Target: a serine protease from Bacillus.

Target sequence: MKQIKIEQEELLKQFTEFIPWSGRHLVKLFELKSGLHPLGSGGLLKYKDRYFVLTNAHVIKDVEDKNDIRIPYMINDSQTHSMNIIDIKFNIPDDIAILEVNLDDNLNRSNYRFLDSSFIDINLKEYTDNTNILYLHGYPSGRTNIDEKNKEVDMETLPYCTFVAKYDDSIGSLLAIIDDEVIDEHQTTILTPVVSGMSGSFVYGYYLEEPKFKLIGVLTNWYITDKRLEIYPIQEFIDYIDQNCFSNN

Starting binder sequence: FDPKKIVGDLTPDEFDESMKEMSRQLLRRAREQSEELDRQGNWEVRQYRRRYSLGGPDDDFRRRER

Structure prediction before any mutation:
């Protein structure tokens, strides 16, 4: 076993530098009808030369007309675009949703990038046997402000780090600790920002013994009473894509 | 939180407190970075905090999904 030699300051530096990188793969999903309604978060994955937004079925299942789904991006300061969704597959029991998008010239000129599947780590169960750090980055509902009168949206991401509580074989998911207390601007204790709306965010593992980030799963649920986050293995999303997007069934 | 202490030398309680402090620092730095990049007008790193127009008639956001 390699000795863990990293200083806390260096670890914080690495995680801080990861924020913009992970943010390139993070999107917010909306429903646009008479007004704009936030749905949740999603992650951008490139797999077998196709481009996908991964999220949870519960993020999109109640959208009456799936053509109303918007995934905004910008090329410059003057115009908001939405990704071209060419197909949607979802499975409510597994809480998996896959939105295939076209990487057109506009999207390719944006700041968004699709994470290469080479960053995936499928050894999720063995991952829990070590002291490892989890990093997640998403769009919590409490940081999304919609001003319909001025036709503006102000939305902030939330980077958060924590650690694994356990792998739960009965549900096939990792459970991570969430700390309900956060220091506010006035140095008073407040709840950790509500993670509602972060469903669909990528979750990364960071091995202390071989310092590097790997995509391990998708943030699916928040168990408020238990103070746990549920992280669904990324391999389940990959298997779903293989079965439903590359099959002639 | 001791910035020079090796992570591998932390007790379980110290590790838990370190993760809490790291989360606080990540939040602060994400906001500082977003505010600095807004001042610079740099769209590339606005991914921490984004403001979108809901669009006018020529806005791709409203037209492309209809």
């Amino acid at each position: 076993m390699k000795q863990i030699k990293i200083e806390q300051e260096e670890l914080l530096k690495q995680f801080t530098e990861f924020i913009p990188w992970s943010g390139r793969h993070l999107v917010k999903l909306f429903e646009l009808k008479s007004g704009l309604h936030p749905l949740g978060s999603g992650g951008l994955l490139k797999y077998k030369d196709r481009y996908f937004v991964l999220t949870n079925a519960h993020v999109i299942k109640d959208v009456e007309d799936k053509n109303d789904i918007r995934i905004p991006y910008m090329i410059n300061d003057s115009q908001t675009h939405s990704m071209n969704i060419i197909d949607i597959k979802f499975n409510i029991p597994d809480d998996i949703a896959i939105l295939e998008v076209n990487l057109d010239d506009n999207l390719n000129r944006s700041n968004y990038r699709f994470l290469d599947s080479s960053f995936i780590d499928i050894n999720l169960k063995e991952y829990t046997d070590n002291t490892n750090i989890l990093y997640l980055h998403g769009y919590p509902s409490g940081r999304t402000n919609i001003d319909e009168k001025n036709k503006e949206v102000d939305m902030e991401t939330l980077p958060y780090c924590t650690f694994v509580a356990k792998y739960d074989d009965s549900i096939g998911s990792l459970l991570a600790i969430i700390d309900d207390e956060v220091i506010d601007e006035h140095q008073t204790t407040i709840l950790t920002p509500v993670v509602s709306g972060m469903s669909g965010s990528f979750v990364y593992g960071y091995y202390l013994e071989e310092p590097k980030f790997k995509l391990i799963g998708v943030l699916t649920n928040w168990y408020i009473t238990d103070k746990r986050l549920e992280i669904y293995p990324i391999q389940e999303f990959i298997d779903y894509i293989d079965q439903n997007c590359f099959s002639n069934n | 939180f001791d910035p020079k202490k090796i992570v591998g030398d932390l007790t379980p309680d110290e590790f838990d407190e370190s993760m809490k402090e790291m989360s606080r620092q990540l939040l602060r730095r994400a906001r500082e970075q977003s505010e600095e990049l807004d001042r610079q007008g740099n769209w590339e790193v606005r991914q921490y905090r984004r403001r979108y127009s809901l669009g006018g008639p020529d806005d791709d956001f409203r037209r492309r999904e209809r």

All structures and binding effects described here are computed predictions, not measurements.

## Trial 1

Q: The binder swaps phenylalanine 15 to isoleucine, leucine 54 to lysine and arginine 64 to lysine. On the target, Phe15 touches Ile133 and Phe163, Leu54 lies against Leu36, Glu148, Lys151 and Val153, and Arg64 pairs with Asp104. What happens?

A: A predicted loss, so the starting design remains the incumbent. The variant cannot be placed reliably. A positive charge beside target Lys151 may be unwelcome, but no swap is tested alone.

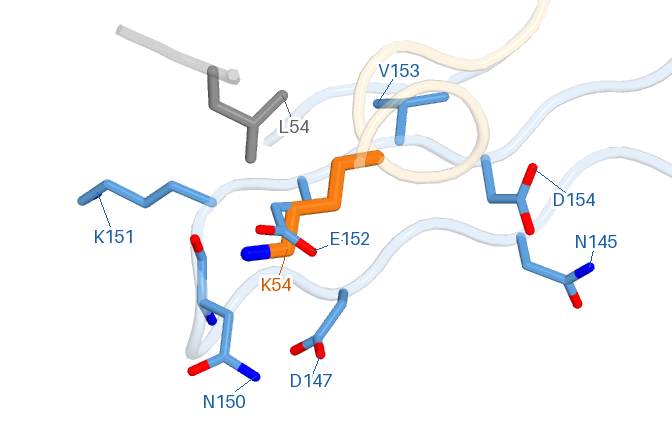
Leucine 54 (gray) to lysine (orange), overlaid on the incumbent's pose near target Lys151, Glu152 and Val153 (blue). In every panel, a dashed line is a polar contact in that particular model; the description keeps to bonds found in a majority of the models.

## Trial 2

Q: Met22, in the binder's helix, rests against target Leu11, Leu12, Phe15 and Cys161. How does methionine 22 to lysine fare?

A: It brings a predicted loss. The new contacts are uncertain, but burying a charge in this hydrophobic patch is probably costly.

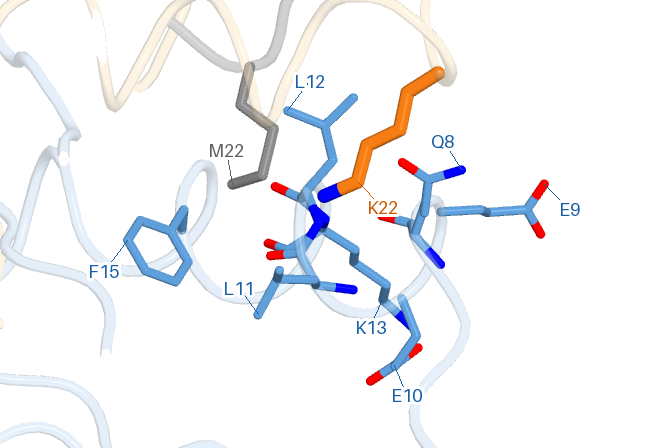
Methionine 22 to lysine, overlaid on the incumbent's pose near target Leu11, Leu12 and Phe15.

## Trial 3

Q: Binder Asp2 hydrogen-bonds through its backbone to target Gln8, Arg29 touches target Thr16, and Leu54 adjoins target Leu36 and Lys151. What follows from aspartate 2 to alanine, arginine 29 to glycine and leucine 54 to arginine?

A: The result is a predicted loss, with no trustworthy bound structure. Position 54 again becomes positive near target Lys151, and glycine may loosen the helix; either could contribute.

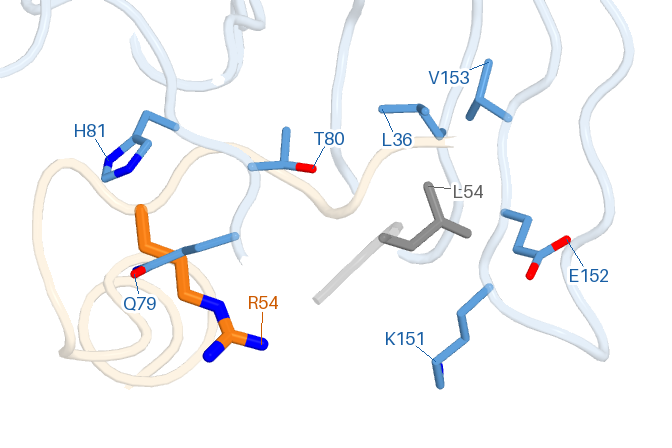
Leucine 54 to arginine, overlaid on the incumbent's pose near target Leu36, Lys151 and Val153.

## Trial 4

Q: The binder swaps alanine 30 to glutamate, arginine 51 to lysine and serine 53 to threonine. On the target, Ala30 touches Ile19 and Pro159, Arg51 pairs with Asp154, and Ser53's backbone bonds to Thr80. What is the effect?

A: Predicted binding hardly moves, and the incumbent stays. Glu30 adds a hydrogen bond to target Thr157, Lys51 pairs with target Glu152 instead, and Thr53 keeps the backbone bond.

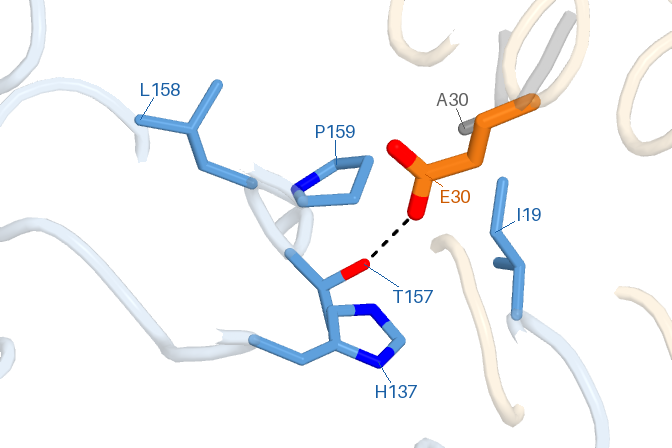
Alanine 30 to glutamate, with target Ile19, Thr157 and Pro159.

## Trial 5

Q: In the binder's loops, Val45 grazes target Asn111, and Asp59 grazes target Gln79 and Thr80. What comes of valine 45 to lysine with aspartate 59 to serine?

A: A large predicted gain, and both swaps are kept. Neither new side chain makes a firm contact, so local packing does not explain it. Elsewhere, binder Tyr48 meets target Pro159, and binder Arg64 pairs with target Asp68. A more positive binder may suit this acidic target.

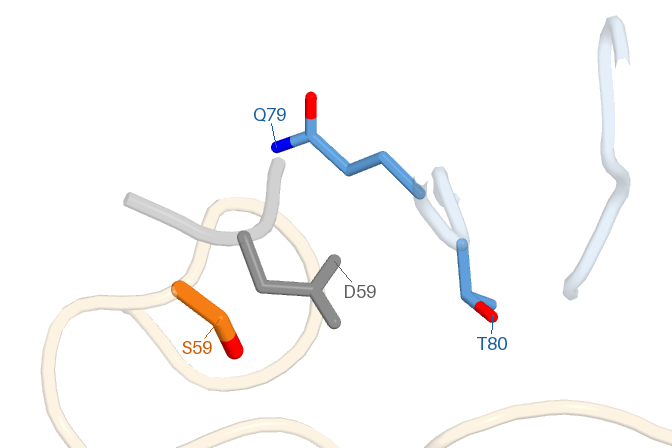
Aspartate 59 to serine, with target Gln79 and Thr80.

## Trial 6

Q: Asp16, in the binder's helix, leans on target Phe163. What does aspartate 16 to alanine do?

A: It gives a predicted gain and becomes the incumbent. Ala16 still touches Phe163, while binder Leu26 adds contacts with target Tyr135 and Pro159. Alanine favors helices and probably suits an aromatic neighbor better than a carboxylate does.

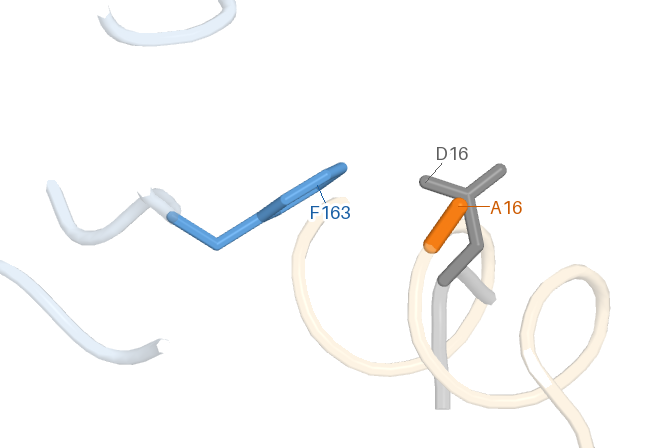
Aspartate 16 to alanine, beside target Phe163.

## Trial 7

Q: Binder Arg62 touches target Leu32 and sits near the similarly charged target Lys151. How does arginine 62 to leucine compare?

A: The prediction is essentially unchanged, so the swap is dropped. Leu62 rests against Lys151 instead of Leu32; any relief from repulsion may be offset by lost contacts.

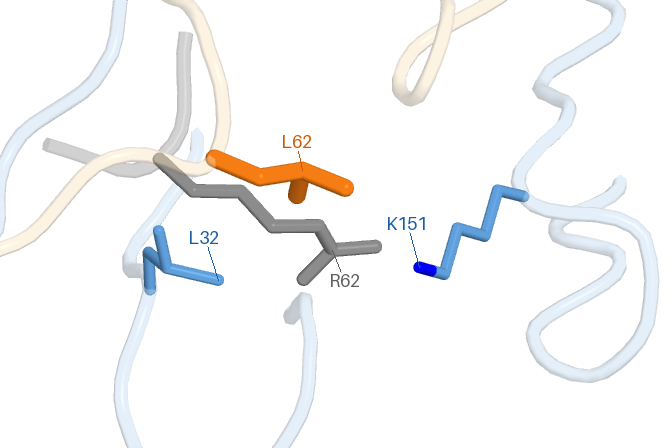
Arginine 62 to leucine, with target Leu32 and Lys151.

## Trial 8

Q: The binder swaps leucine 27 to phenylalanine, glycine 55 to tryptophan and arginine 63 to tryptophan. On the target, Leu27 touches Leu158 and Glu185, Gly55 brushes Lys151, and Arg63's backbone bonds to Arg70. What results?

A: A predicted draw leaves the incumbent in place. Phe27 retains target Leu158, Trp55 meets target Lys151, and Trp63 covers a patch including target Leu32 and Leu36. Backbone bonds to Arg70 disappear, perhaps cancelling the added packing.

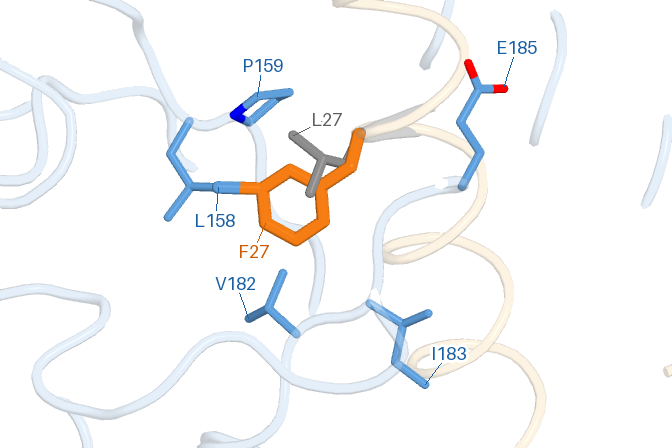
Leucine 27 to phenylalanine, with target Leu158, Pro159 and Glu185.

## Trial 9

Q: Binder Arg24 skims target Val182 and Glu185, and Tyr48 lies on target Thr157 and Pro159. Binder Tyr52 nestles by target Met74 and Met155, hydrogen-bonding to target Tyr112 and Pro72's backbone. What about arginine 24 to glutamate, tyrosine 48 to aspartate and tyrosine 52 to phenylalanine?

A: Together they cause a large predicted loss. The binder shifts, Phe52 lacks the hydroxyl's hydrogen bonds, and Asp48 gives up ring packing while bringing negative charge near target Glu156. Glu24 remains peripheral. The tyrosine swaps are the likelier causes, though neither is isolated.

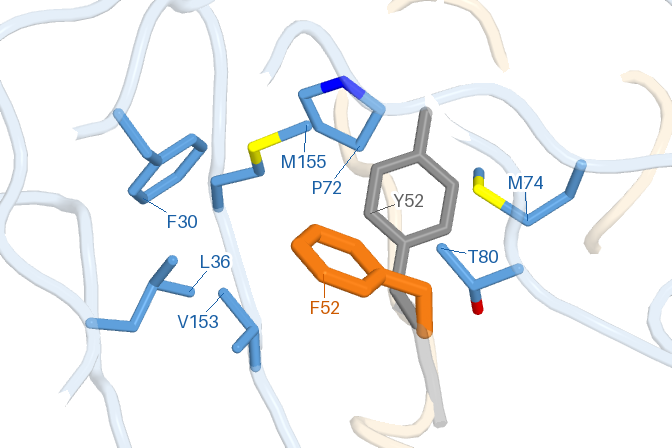
Tyrosine 52 to phenylalanine, with target Pro72, Met74, Val153 and Met155.

## Trial 10

Q: The binder swaps arginine 28 to glutamate, arginine 49 to methionine and phenylalanine 61 to isoleucine. On the target, Arg28 grazes Glu185, Arg49 pairs with Asp154 and Glu156, and Phe61 sits among Leu36, Arg70, Pro72, Thr80 and Ser82. How does this fare?

A: Predicted binding stays about level, and nothing is kept. Glu28 has no lasting contact, Met49 trades salt bridges for target Ile19 and Thr157, and Ile61 covers less of its site. These changes may balance.

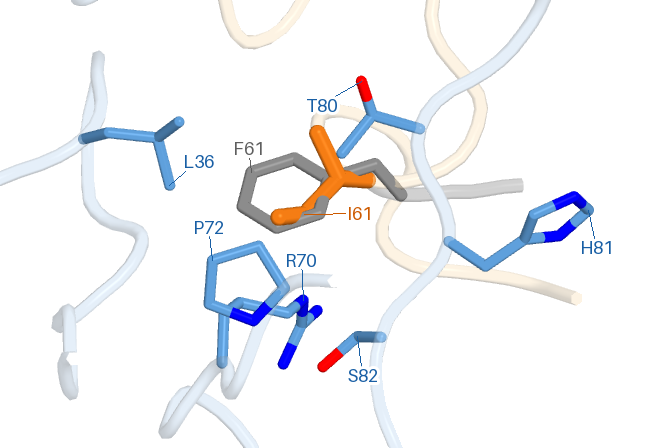
Phenylalanine 61 to isoleucine, with target Leu36, Arg70, Pro72 and Thr80.

## Trial 11

Q: Leu26, in the binder's helix, is surrounded by target Phe15, Thr16, Ile19, Tyr135, Pro159 and Cys161. What follows from leucine 26 to phenylalanine?

A: A predicted loss. Phe26 additionally reaches target Leu12 and Tyr160, but binder Ala30 loses target Ile19. The larger, rigid ring may prop the helix out of its preferred fit.

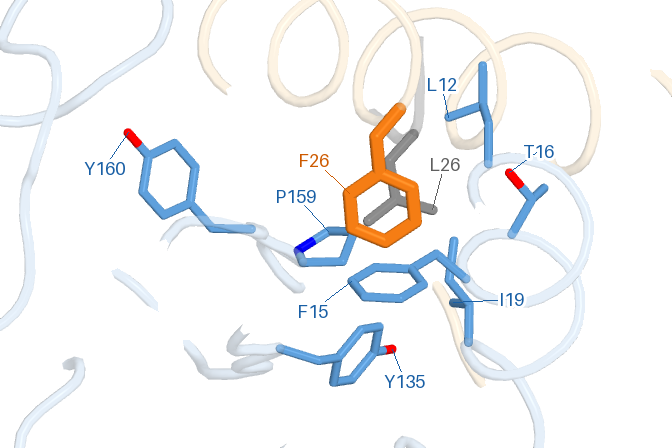
Leucine 26 to phenylalanine, with target Phe15, Ile19, Tyr135 and Pro159.

## Trial 12

Q: The binder swaps leucine 27 to methionine, arginine 49 to phenylalanine and serine 53 to arginine. On the target, Leu27 touches Leu158 and Glu185, Arg49 pairs with Asp154 and Glu156, and Ser53's backbone bonds to Thr80. What happens?

A: A predicted gain carries all three forward. Met27 retains target Leu158, Phe49 meets target Ile19 and Pro20, and Arg53 pairs backbones with target Val153. Phe49 also takes over binder Tyr48's backbone bonds to target Thr157, suggesting that the strand slides. No single swap can be credited.

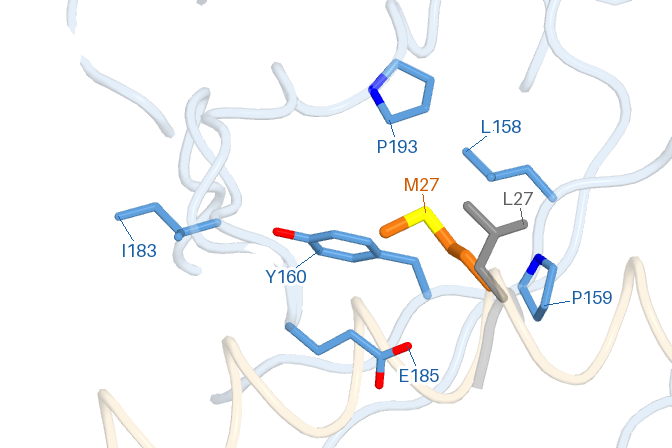
Leucine 27 to methionine, with target Leu158, Tyr160 and Glu185.

## Trial 13

Q: Binder Arg46 has no stable partner, Phe49 touches target Ile19 and Pro20, and Arg62 now contacts target Leu36, Glu148 and Lys151. What comes of arginine 46 to asparagine, phenylalanine 49 to arginine and arginine 62 to valine?

A: This variant becomes the incumbent with a predicted gain. Arg49 again pairs with target Asp154, and binder Tyr48 recovers target Thr157. Val62 touches target Leu32 and bonds through its backbone to target Arg70, while Asn46 only brushes target Asn111. The restored strand pairing may help, but the swaps' shares are unknown.

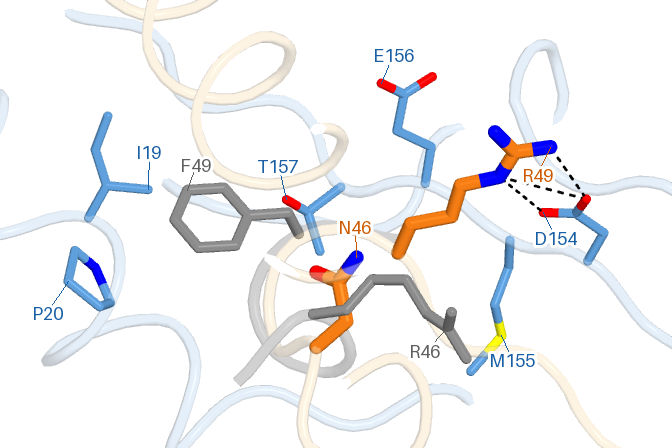
Phenylalanine 49 to arginine and arginine 46 to asparagine, with target Ile19, Pro20, Asp154 and Glu156.

## Trial 14

Q: Near the binder's ends, Phe1 touches target Gln8 and Arg63 skims target Arg70. How do phenylalanine 1 to tryptophan and arginine 63 to aspartate fare?

A: Neither a clear gain nor a loss is predicted, and the incumbent stands. Trp1 hydrogen-bonds to Gln8, and Asp63 to the backbone of target Ser34 and Gly35. Such bonds may merely replace bonds to water.

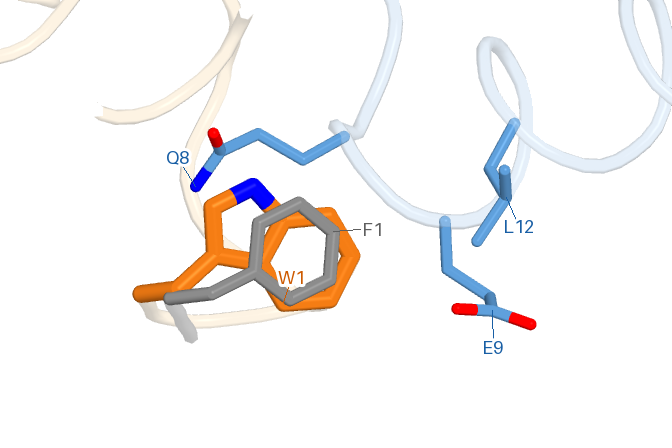
Phenylalanine 1 to tryptophan, with target Gln8, Glu9 and Leu12.

## Trial 15

Q: Binder Met27 touches target Leu158 and Tyr160. Binder Arg50 lies against target Tyr112, Tyr139 and Met155, hydrogen-bonding to Asn111 and Tyr112. What do methionine 27 to glycine and arginine 50 to leucine produce?

A: They produce a predicted loss. Gly27 scarcely reaches the target, and Leu50 keeps Tyr139 and Met155 but forfeits the side-chain hydrogen bonds. Lost packing, a floppier helix or the missing polar group could each be responsible.

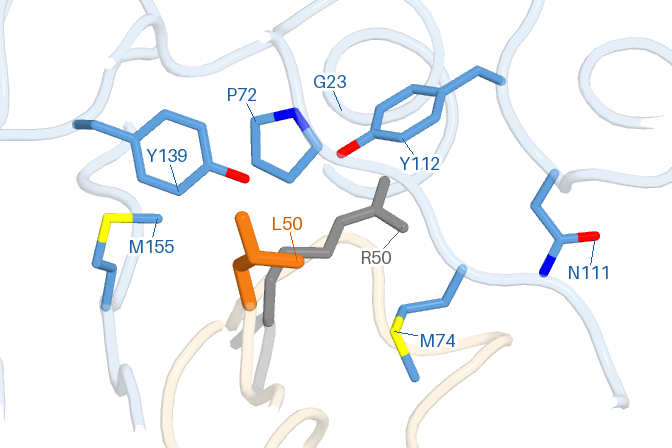
Arginine 50 to leucine, with target Asn111, Tyr112, Tyr139 and Met155.

## What the predictions favor

The best design comes from trial 13, a large predicted gain over the start. It carries Ala16, Met27, Lys45, Asn46, Arg53, Ser59 and Val62, with position 49 back to arginine.

Final sequence: FDPKKIVGDLTPDEFAESMKEMSRQLMRRAREQSEELDRQGNWEKNQYRRRYRLGGPDSDFVRRER

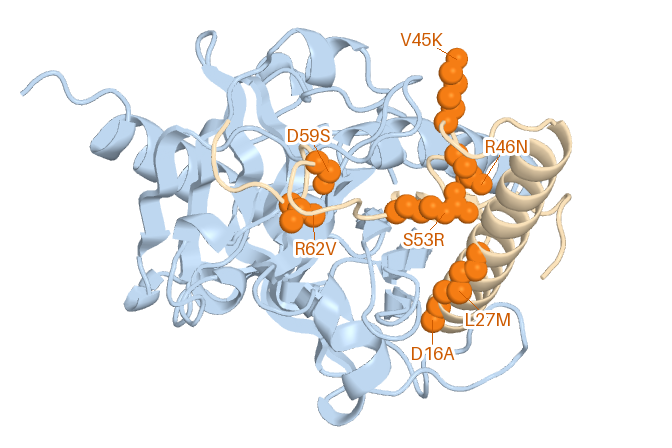
The final complex, with the target pale blue, the binder pale orange and side chains that differ from the start as orange spheres.

The predictions favor a binder helix with a fitted hydrophobic face: Met22 against target Leu11, Phe15 and Cys161, leucine rather than phenylalanine at 26, and a nonpolar side chain at 27 against target Leu158. Beside target Phe163, binder Phe15 and Met19 supply packing, and alanine is preferred to aspartate at 16.

The binder's strand region pairs backbones with target Val153, Met155 and Thr157. Here the predictions favor Tyr48 for packing, Arg50 and Tyr52 for both packing and hydrogen bonds, and nonpolar Leu54, although this evidence comes from combined swaps. Binder Val7 and Phe61 add hydrophobic contacts toward either end.

The models argue against lysine at 22 and extra bulk at 26 and, less certainly, against positive charge at 54, an acid at 48 and glycine in the helix. Extra contacts near the binder's ends do not by themselves promise a predicted gain.